The target is thioredoxin from Candidatus Poseidoniales: MHLRAMTHVDEALGQGGRITLLVIGRPGCDDCTRWHHELEQWEGSPLLDIVTLNIRSDLGSSFKEANTWASHIDMVPFNVLYVNGEACAHWNGGQLTGLTDRLAQTGGSPSS

The starting antibody Fv, numbered sequentially along its heavy (H:) and light (L:) chains, is: VH: QVQLKESGPGLVAPSQSLSITCTVSGFSLTIYEVNWVRQPPGKGLEWLGMILLTGSAYYNSALKSRLSISKDNSKSQVFLKMNSLHTDDTARYYCARAKGKGFAYWGQGTTLTVSS VL: DIQMTQSPASLSASVGETVTITCRASGNINGYLAWYQQKQGKSPQLLVYYADKLADGVPSRFSGSGSGTQYSLKINSLQPEDFGSYYCQHAYTNTITFGGGTKLEIK

Co-folded model of the target and the binder:
């Protein structure tokens, strides 16, 4: 899958029947680097977008101000799944099964 | 090695129902969605629908009242059902899997002829 | 639903020529566009995804471009194996659609 960096704190995630995985990490995080590589090798889903955020960046600070739950993140990589514009799952860790299990529970709804 | 293979009845009478099976190998249906695409003779490609990891599906809006897509993860099979067949449903039917945003893997397709 | 209008419907060209095929979407698809080649009697093959990224094993004489509602596939220095049908496809919404196709024939 292609990974793109978040560009604005107000970026619309999971809109239009799309699903967004937000991957939150920091510089120097080996587990974050391994998770990015695994996601890049995974051939993925047509309706899934993967967006990255460096939590230590200026944008990361703005994101934590706009999303107060993000101030409690103490372990990275941290994942948030957005469906229909709303965060519907979040977890730490870098295993593909963690993502695909959550996609199988909450990903995709014809009319919600 | 990623492979998809369609199997179906070949010939069906109008007003009857179609059932086509896509058997997949080299990947798990718990990790990847599968899409259905058809092509009438001498015509273009038409997307029919996608089976999601949830077991729900998205459908082509014009056909959704007649379509049902389901799967059996343990058998590595995806099923396409279409009711109330017309002669216009005569086509080659493909299953396909994406790589990112494009369909990188296709079955060879199976031909359906709808004729009395 | 987003409709894809592909042009031209058919095109004749000689080996060594450069050709361009276009797709127009009825609404913004934000670069979520793929291109396929289909040779007669064969399954479609992915050429380009995300508007401008070449699929694995696709020769560099193929290139995709575009944004918003307008997209192009360019084939430089046509080879004998490039003749066939070409389709665009968007994957921006949960209802995927293909363009009508372009038949590229030897002149």
């Amino acid at each position: 899958m292609h990974l793109r960096a978040m560009t604005h704190v107000d970026e619309a995630l999971g809109q239009g029947g799309r699903i967004t995985l937000l991957v939150i990490g920091r510089p120097g995080c080996d587990d974050c680097t391994r998770w990015h590589h695994e996601l890049e090798q995974w051939e993925g889903s047509p309706l899934l977008d993967i967006v990255t955020l460096n939590i230590r960046s200026d944008l990361g600070s703005s994101f934590k101000e706009a999303n107060t739950w993000a101030s409690h993140i103490d372990m990275v990589p941290f994942n948030v799944l957005y469906v229909n514009g709303e965060a519907c799952a979040h977890w730490n860790g870098g295993q593909l099964t963690g993502l695909t299990d959550r996609l199988a529970q909450t990903g995709g709804s014809p009319s919600s | 090695q990623v492979q998809l293979k369609e199997s179906g009845p070949g010939l069906v009478a109008p007003s009857q129902s179609l059932s086509i099976t896509c058997t997949v190998s080299g990947f798990s249906l718990t990790i990847y969605e599968v899409n259905w695409v058809r092509q009438p003779p001498g015509k273009g490609l038409e997307w029919l629908g996608m089976i999601l990891l949830t077991g729900s599906a998205y459908y082509n809006s014009a056909l959704k009242s007649r379509l049902s897509i389901s799967k059996d993860n343990s058998k590595s099979q995806v099923f396409l059902k279409m009711n109330s067949l017309h002669t216009d449903d005569t086509a080659r039917y493909y299953c396909a899997r994406a790589k990112g945003k494009g369909f990188a893997y296709w079955g060879q397709g199976t031909t359906l002829t709808v004729s009395s | 639903d987003i409709q894809m209008t592909q042009s031209p419907a058919s095109l004749s060209a000689s080996v060594g020529e450069t050709v361009t095929i276009t797709c127009r979407a009825s609404g913004n698809i934000n670069g979520y566009l793929a291109w396929y080649q289909q040779k007669q009697g064969k399954s479609p093959q992915l050429l380009v995804y995300y508007a401008d990224k070449l699929a694995d094993g696709v020769p560099s004489r193929f290139s995709g471009s575009g944004s918003g509602t307008q997209y192009s596939l360019k084939i430089n220095s046509l080879q004998p194996e490039d003749f066939g049908s070409y389709y665009c496809q968007h994957a921006y919404t949960n209802t995927i659609t293909f363009g009508g196709g372009t038949k590229l024939e030897i002149k």

All structures and effects on binding described here are computed predictions, not measurements.

In terms of predicted binding, H:G100K is a large step backward from the starting design. H:Gly100, in CDR-H3, forms a backbone-to-backbone hydrogen bond with target Glu43, whereas the lysine variant cannot be placed reliably. This close approach may need glycine's small size or flexibility.

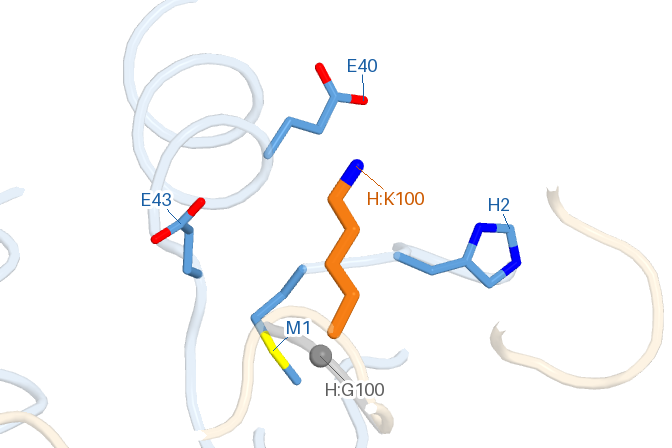
H:G100K overlaid on the earlier pose near target Glu40 and Glu43, with the old side chain gray, the new one orange and target residues blue. In every panel, a dashed line is a polar contact in that particular model; only those that persist from model to model count as bonds in the text.

Relative to the current lead, still the starting design, H:A57S is predicted to weaken the association greatly. H:Ala57 in CDR-H2 only grazes target Pro110, yet serine leaves the binding mode uncertain. So marginal a contact does not explain the loss.

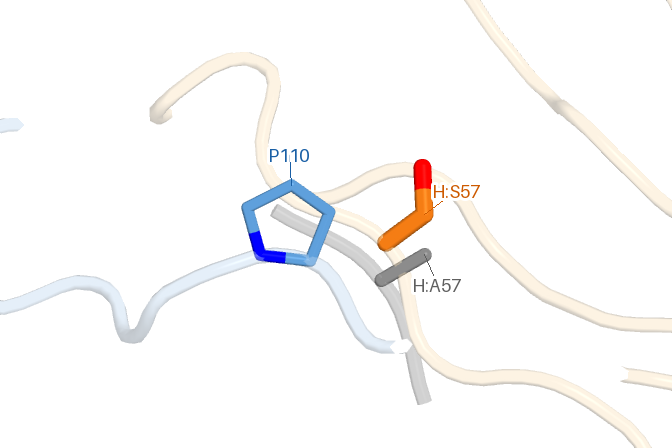
H:A57S beside target Pro110.

The computed binding outcome for L:A91L is a large gain, making this variant the current lead. Both residues at this CDR-L3 position hydrogen-bond to target Arg18 through their backbone, and a few heavy-chain contacts with target Ser109 and Glu43 actually disappear. Leucine may fill space or steady the loop, but the contacts do not show why it helps.

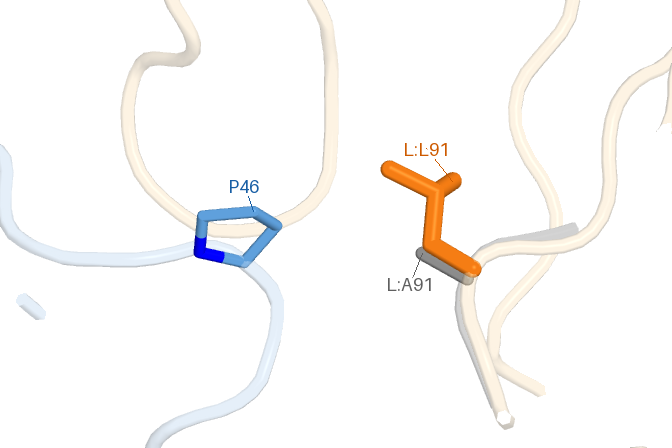
L:A91L near target Pro46.

The H:Y105L+L:Y32R variant shows sharply reduced binding in the model. H:Tyr105 packs against and hydrogen-bonds to target Glu43, while L:Tyr32 lies against target Arg18 and hydrogen-bonds to Asp49. Without them, no dependable pose emerges. Leucine lacks the hydroxyl and arginine could repel Arg18, though the two effects cannot be separated.

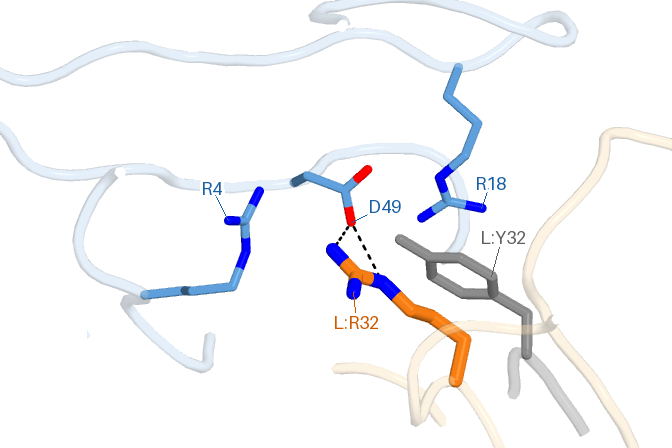
L:Y32R with target Arg4, Arg18 and Asp49.

For predicted binding, H:L52T is a step backward. H:Leu52 in CDR-H2 rests on target Gly108, which the shorter, more polar threonine no longer holds. H:Met50 also loses target Pro46 and H:Leu53 loses target Ala104, suggesting that this leucine supports the surrounding packing.

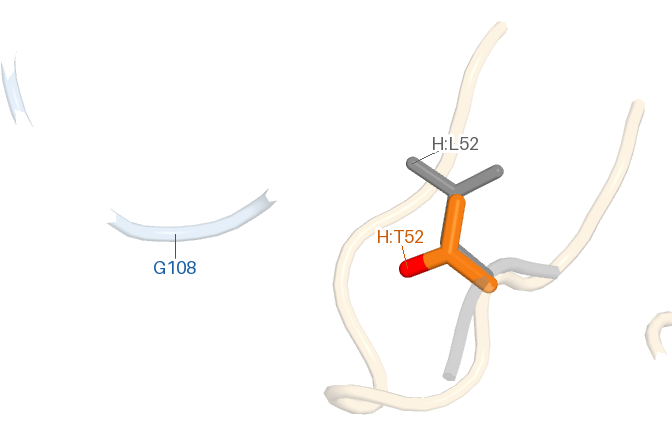
H:L52T beside target Gly108.

Compared with the current lead, L:Y32S+L:T93H is expected to weaken the association. Serine gives up the tyrosine's contacts with target Arg18 and Asp49. In CDR-L3, histidine turns a glancing contact into a hydrogen bond with the backbone of target Gly16. Losing the tyrosine plausibly outweighs that bond, but neither substitution is tested alone.

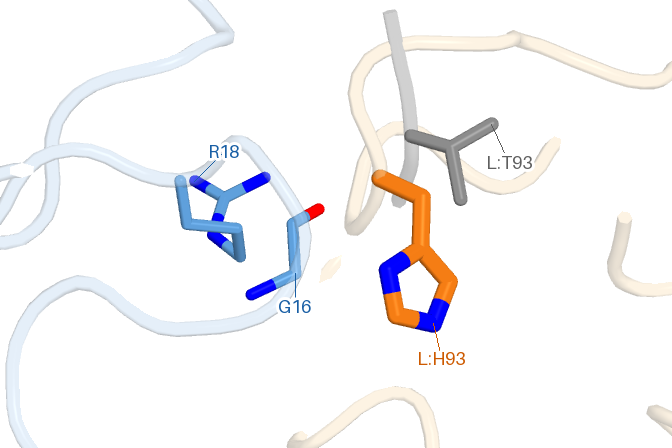
L:T93H with target Gly16 and Arg18.

The predicted binding outcome for H:I31V+L:Y50V is a gain, and the pair joins L:A91L in the current lead. In CDR-H1, H:Ile31 packs against target Thr100, whereas the smaller valine touches both Thr100 and Trp42. Neither residue at L:50, in CDR-L2, makes a lasting target contact. A snugger hydrophobic fit at H:31 is plausible, but the credit belongs to the pair.

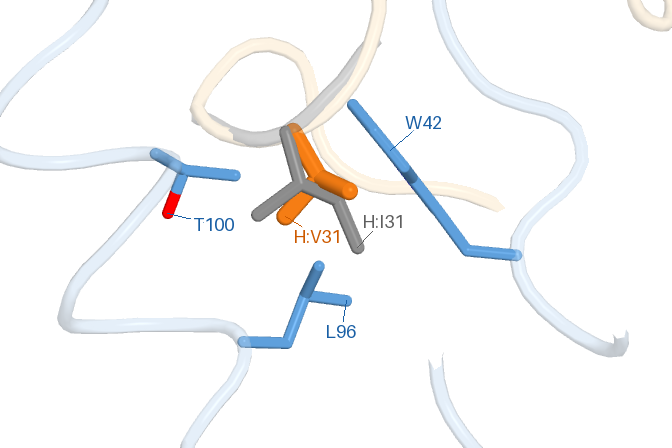
H:I31V among target Trp42, Leu96 and Thr100.

The H:L53F variant shows reduced binding in the prediction. H:Leu53 lies against Thr100, Leu103 and Ala104 on a target helix. Phenylalanine keeps the first two but exchanges Ala104 for Trp42, which H:Val31 now loses. The ring seems to compete with its neighbor for space where leucine already fits.

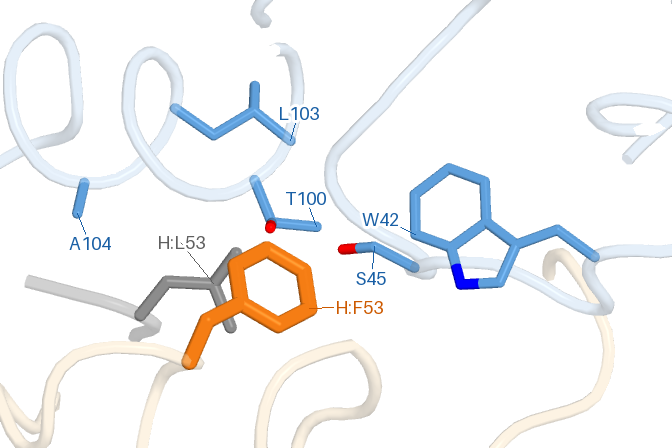
H:L53F with target Trp42, Thr100, Leu103 and Ala104.

In terms of modelled binding, L:L91H+L:T93H is a major setback. In the current lead, the L:Leu91 backbone bonds to target Arg18 and L:Thr93 brushes target Gly16 and Leu47. With two histidines, the pose becomes uncertain. L:His93 was compatible with a defined pose earlier, which casts suspicion on a polar ring at L:91 without isolating it.

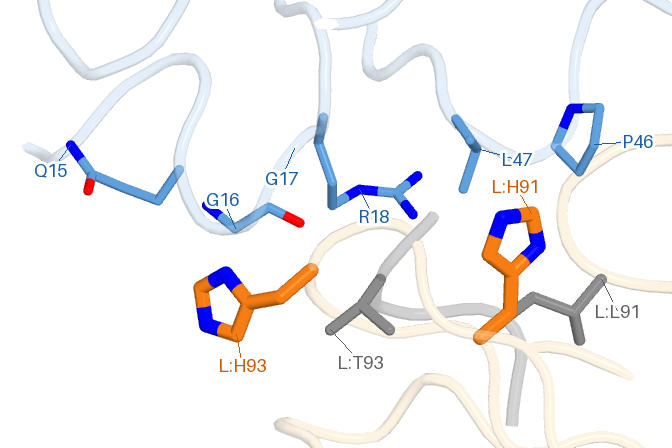
L:L91H+L:T93H overlaid on the earlier pose near target Gly16, Arg18, Pro46 and Leu47.

Relative to the current lead, H:L52S weakens the predicted association. Leucine's contact with target Gly108, now only light, vanishes with serine. Nearby packing rearranges, with H:Met50 losing target Leu47 and H:Leu53 trading target Thr100 for Trp42. As with threonine, a small polar residue appears unable to keep its neighbors in place.

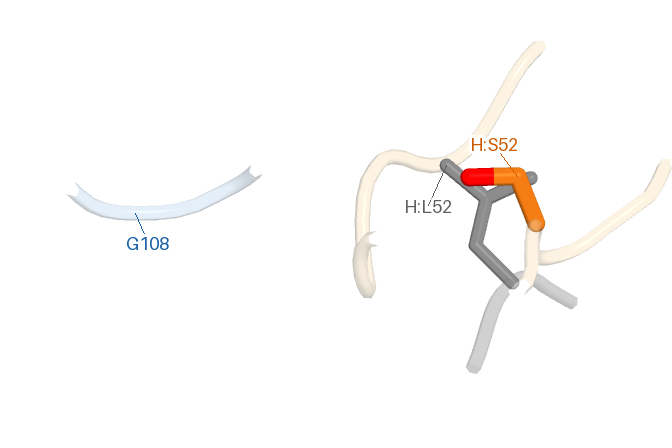
H:L52S beside target Gly108.

For H:T54S, the computed binding outcome is a gain, and the substitution enters the current lead. H:Thr54 in CDR-H2 packs against target Ala104, while serine contacts both Ala104 and Gly107. Removing a methyl group probably lets the loop settle closer to the end of the target helix.

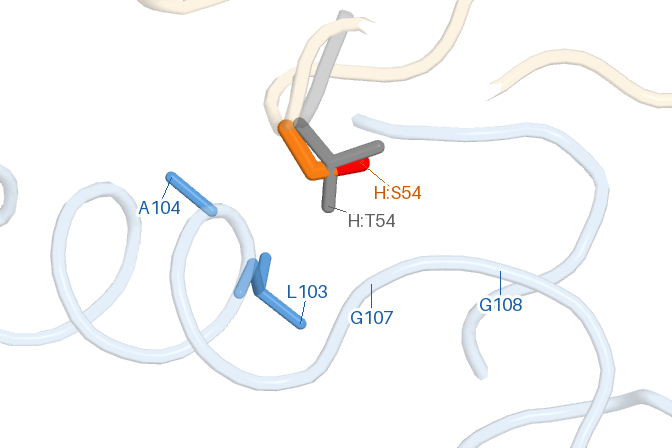
H:T54S with target Leu103, Ala104, Gly107 and Gly108.

The H:Y105D variant is predicted to bind less well. Aspartate loses the tyrosine's packing and hydrogen bond with target Glu43, and H:Tyr32 also lets go of target Glu43 and Gly44. A new backbone bond from H:Gly100 to target Gly44 does not compensate. A short, negative side chain is likely a poor partner for a glutamate.

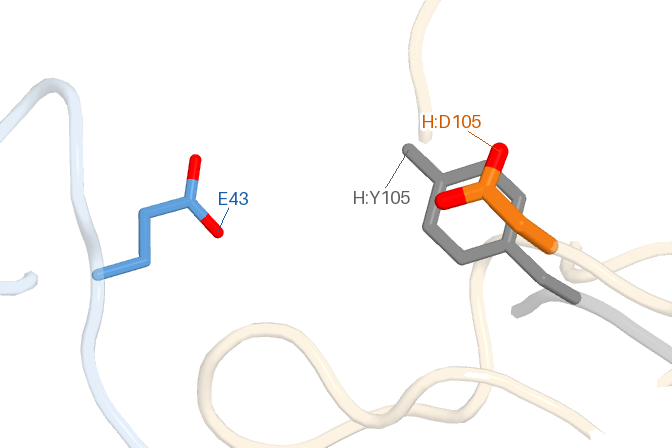
H:Y105D beside target Glu43.

In predicted binding, H:Y32V+H:L53R falls far behind the current lead. H:Tyr32 covers target Trp42, Glu43 and Gly44 and hydrogen-bonds to the Glu43 backbone, whereas valine only skims Glu43. Arginine leaves the helix that leucine occupied and merely brushes target Gly44 and Ser45. The whole pose shifts, probably because two anchors are removed together.

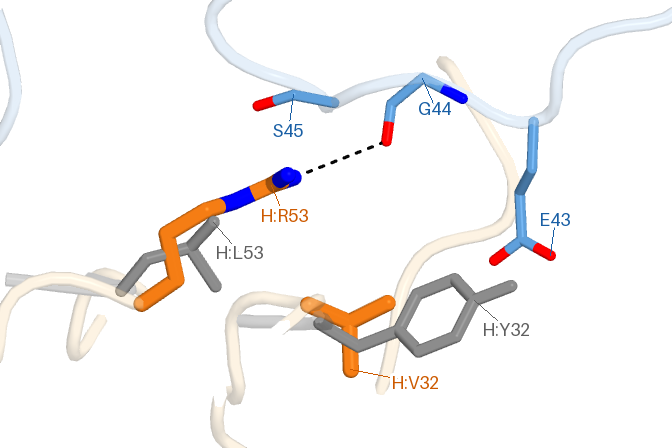
H:Y32V+H:L53R near target Glu43, Gly44 and Ser45, with the old binder overlaid on the new pose.

Against the current lead, L:L91W is expected to weaken the association greatly. Tryptophan retains the backbone hydrogen bond to target Arg18 and adds packing against target Pro46, so the contacts do not explain the loss. The bulky ring may strain a space that suits leucine, a reminder that added contact need not mean better fit.

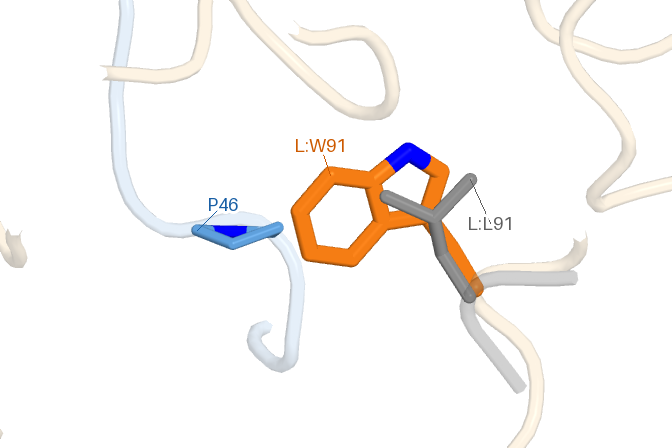
L:L91W beside target Pro46.

The modelled binding outcome for H:E33H+H:A98S is a large loss. H:Glu33 hydrogen-bonds to target Ser45 and H:Ala98 packs against target Pro46, but the variant has no convincing placement. Histidine may miss the hydrogen-bond geometry, or serine may put a hydroxyl where a nonpolar contact is preferred.

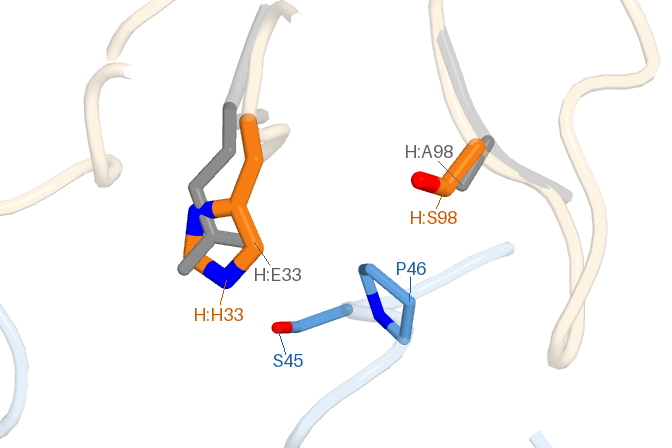
H:E33H+H:A98S overlaid on the earlier pose at target Ser45 and Pro46.

The H:S54V variant shows much poorer predicted binding. Valine touches target Ala104 and Gly107 just as serine does, so the contacts alone give no reason. Since threonine also trails serine, branching close to the backbone may be unwelcome here, especially when both branches are nonpolar.

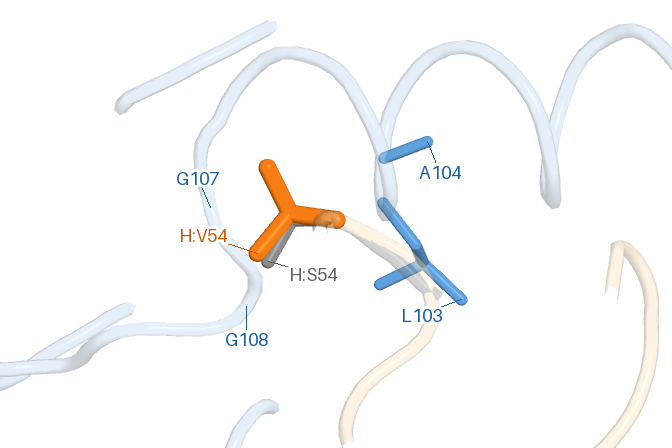
H:S54V with target Leu103, Ala104, Gly107 and Gly108.

In terms of predicted binding, H:S54G is neither a gain nor a loss, so the current lead keeps serine. Glycine loses target Gly107 and only grazes Ala104, at no apparent cost. This suggests that staying small matters more at H:54 than making those contacts.

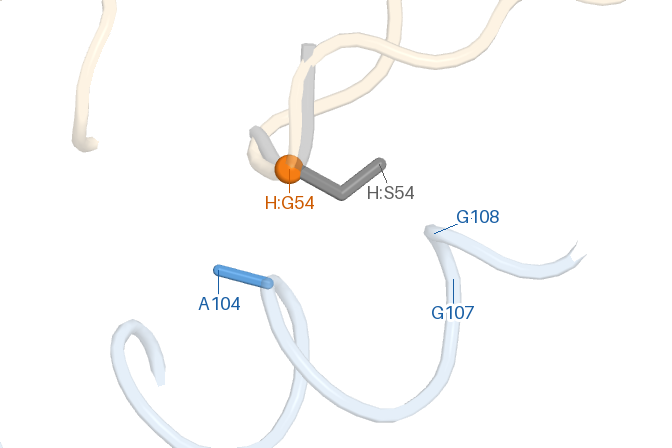
H:S54G near target Ala104, Gly107 and Gly108.

Relative to the current lead, H:Y32W severely weakens the computed association. Tyrosine fits along target Trp42, Glu43 and Gly44, while tryptophan yields no trustworthy pose. The larger ring may not fit, and it lacks the hydroxyl available for bonding to the Glu43 backbone.

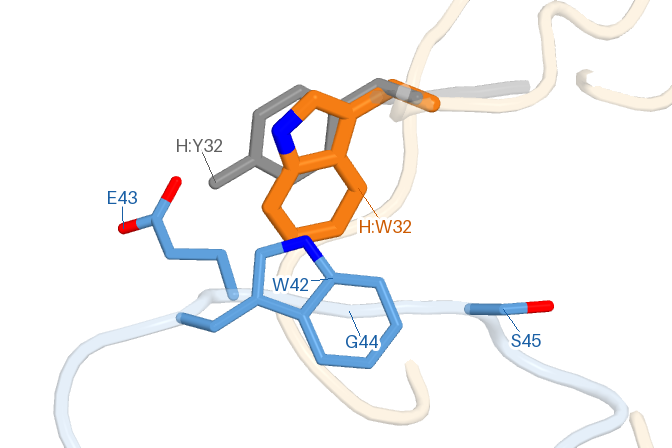
H:Y32W overlaid on the earlier pose along target Trp42, Glu43, Gly44 and Ser45.

The best design overall carries H:I31V+H:T54S+L:Y50V+L:A91L. It has a confidently modelled interface and is predicted to bind far better than the starting antibody.

Its sequence is: VH: QVQLKESGPGLVAPSQSLSITCTVSGFSLTVYEVNWVRQPPGKGLEWLGMILLSGSAYYNSALKSRLSISKDNSKSQVFLKMNSLHTDDTARYYCARAKGKGFAYWGQGTTLTVSS VL: DIQMTQSPASLSASVGETVTITCRASGNINGYLAWYQQKQGKSPQLLVYVADKLADGVPSRFSGSGSGTQYSLKINSLQPEDFGSYYCQHLYTNTITFGGGTKLEIK

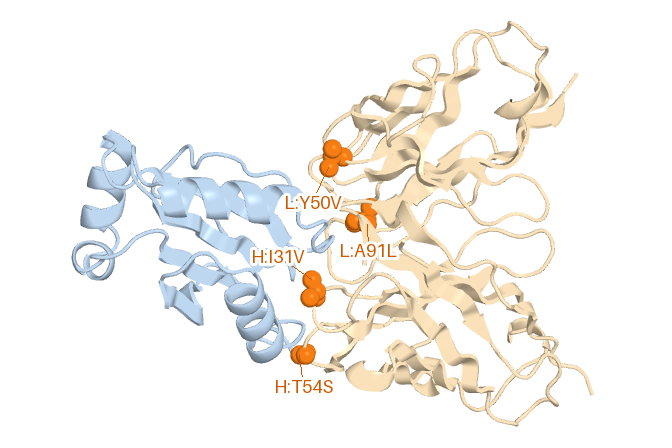
The final complex, with the target pale blue, the binder pale orange and side chains that differ from the start as orange spheres.

The predictions favor a binder that surrounds the target loop from Trp42 to Leu47. Target Glu43 is central, meeting tyrosines at H:32 and H:105, the backbone of H:Gly100, and salt bridges from H:Arg97 and H:Lys99. H:Glu33 supplies a hydrogen bond to target Ser45, and H:Ala98 a small nonpolar contact with Pro46. Target Arg18 and Asp49 are held by L:Tyr32, with further bonds to Arg18 from the L:91 and L:92 backbones and a salt bridge to Asp49 from H:Lys101.

Around the target helix and the loop that follows it, the model prefers leucines at H:52 and H:53 and a small, unbranched residue at H:54, with H:Tyr58 lying along target Gly108 and Ser109. Leucine suits L:91, and valines at H:31 and L:50 are favored as a pair. The predictions argue against larger rings at H:32, H:53 and L:91, small polar residues at H:52 and H:57, lysine at H:100, and removing the tyrosines that hold target Glu43 and Asp49.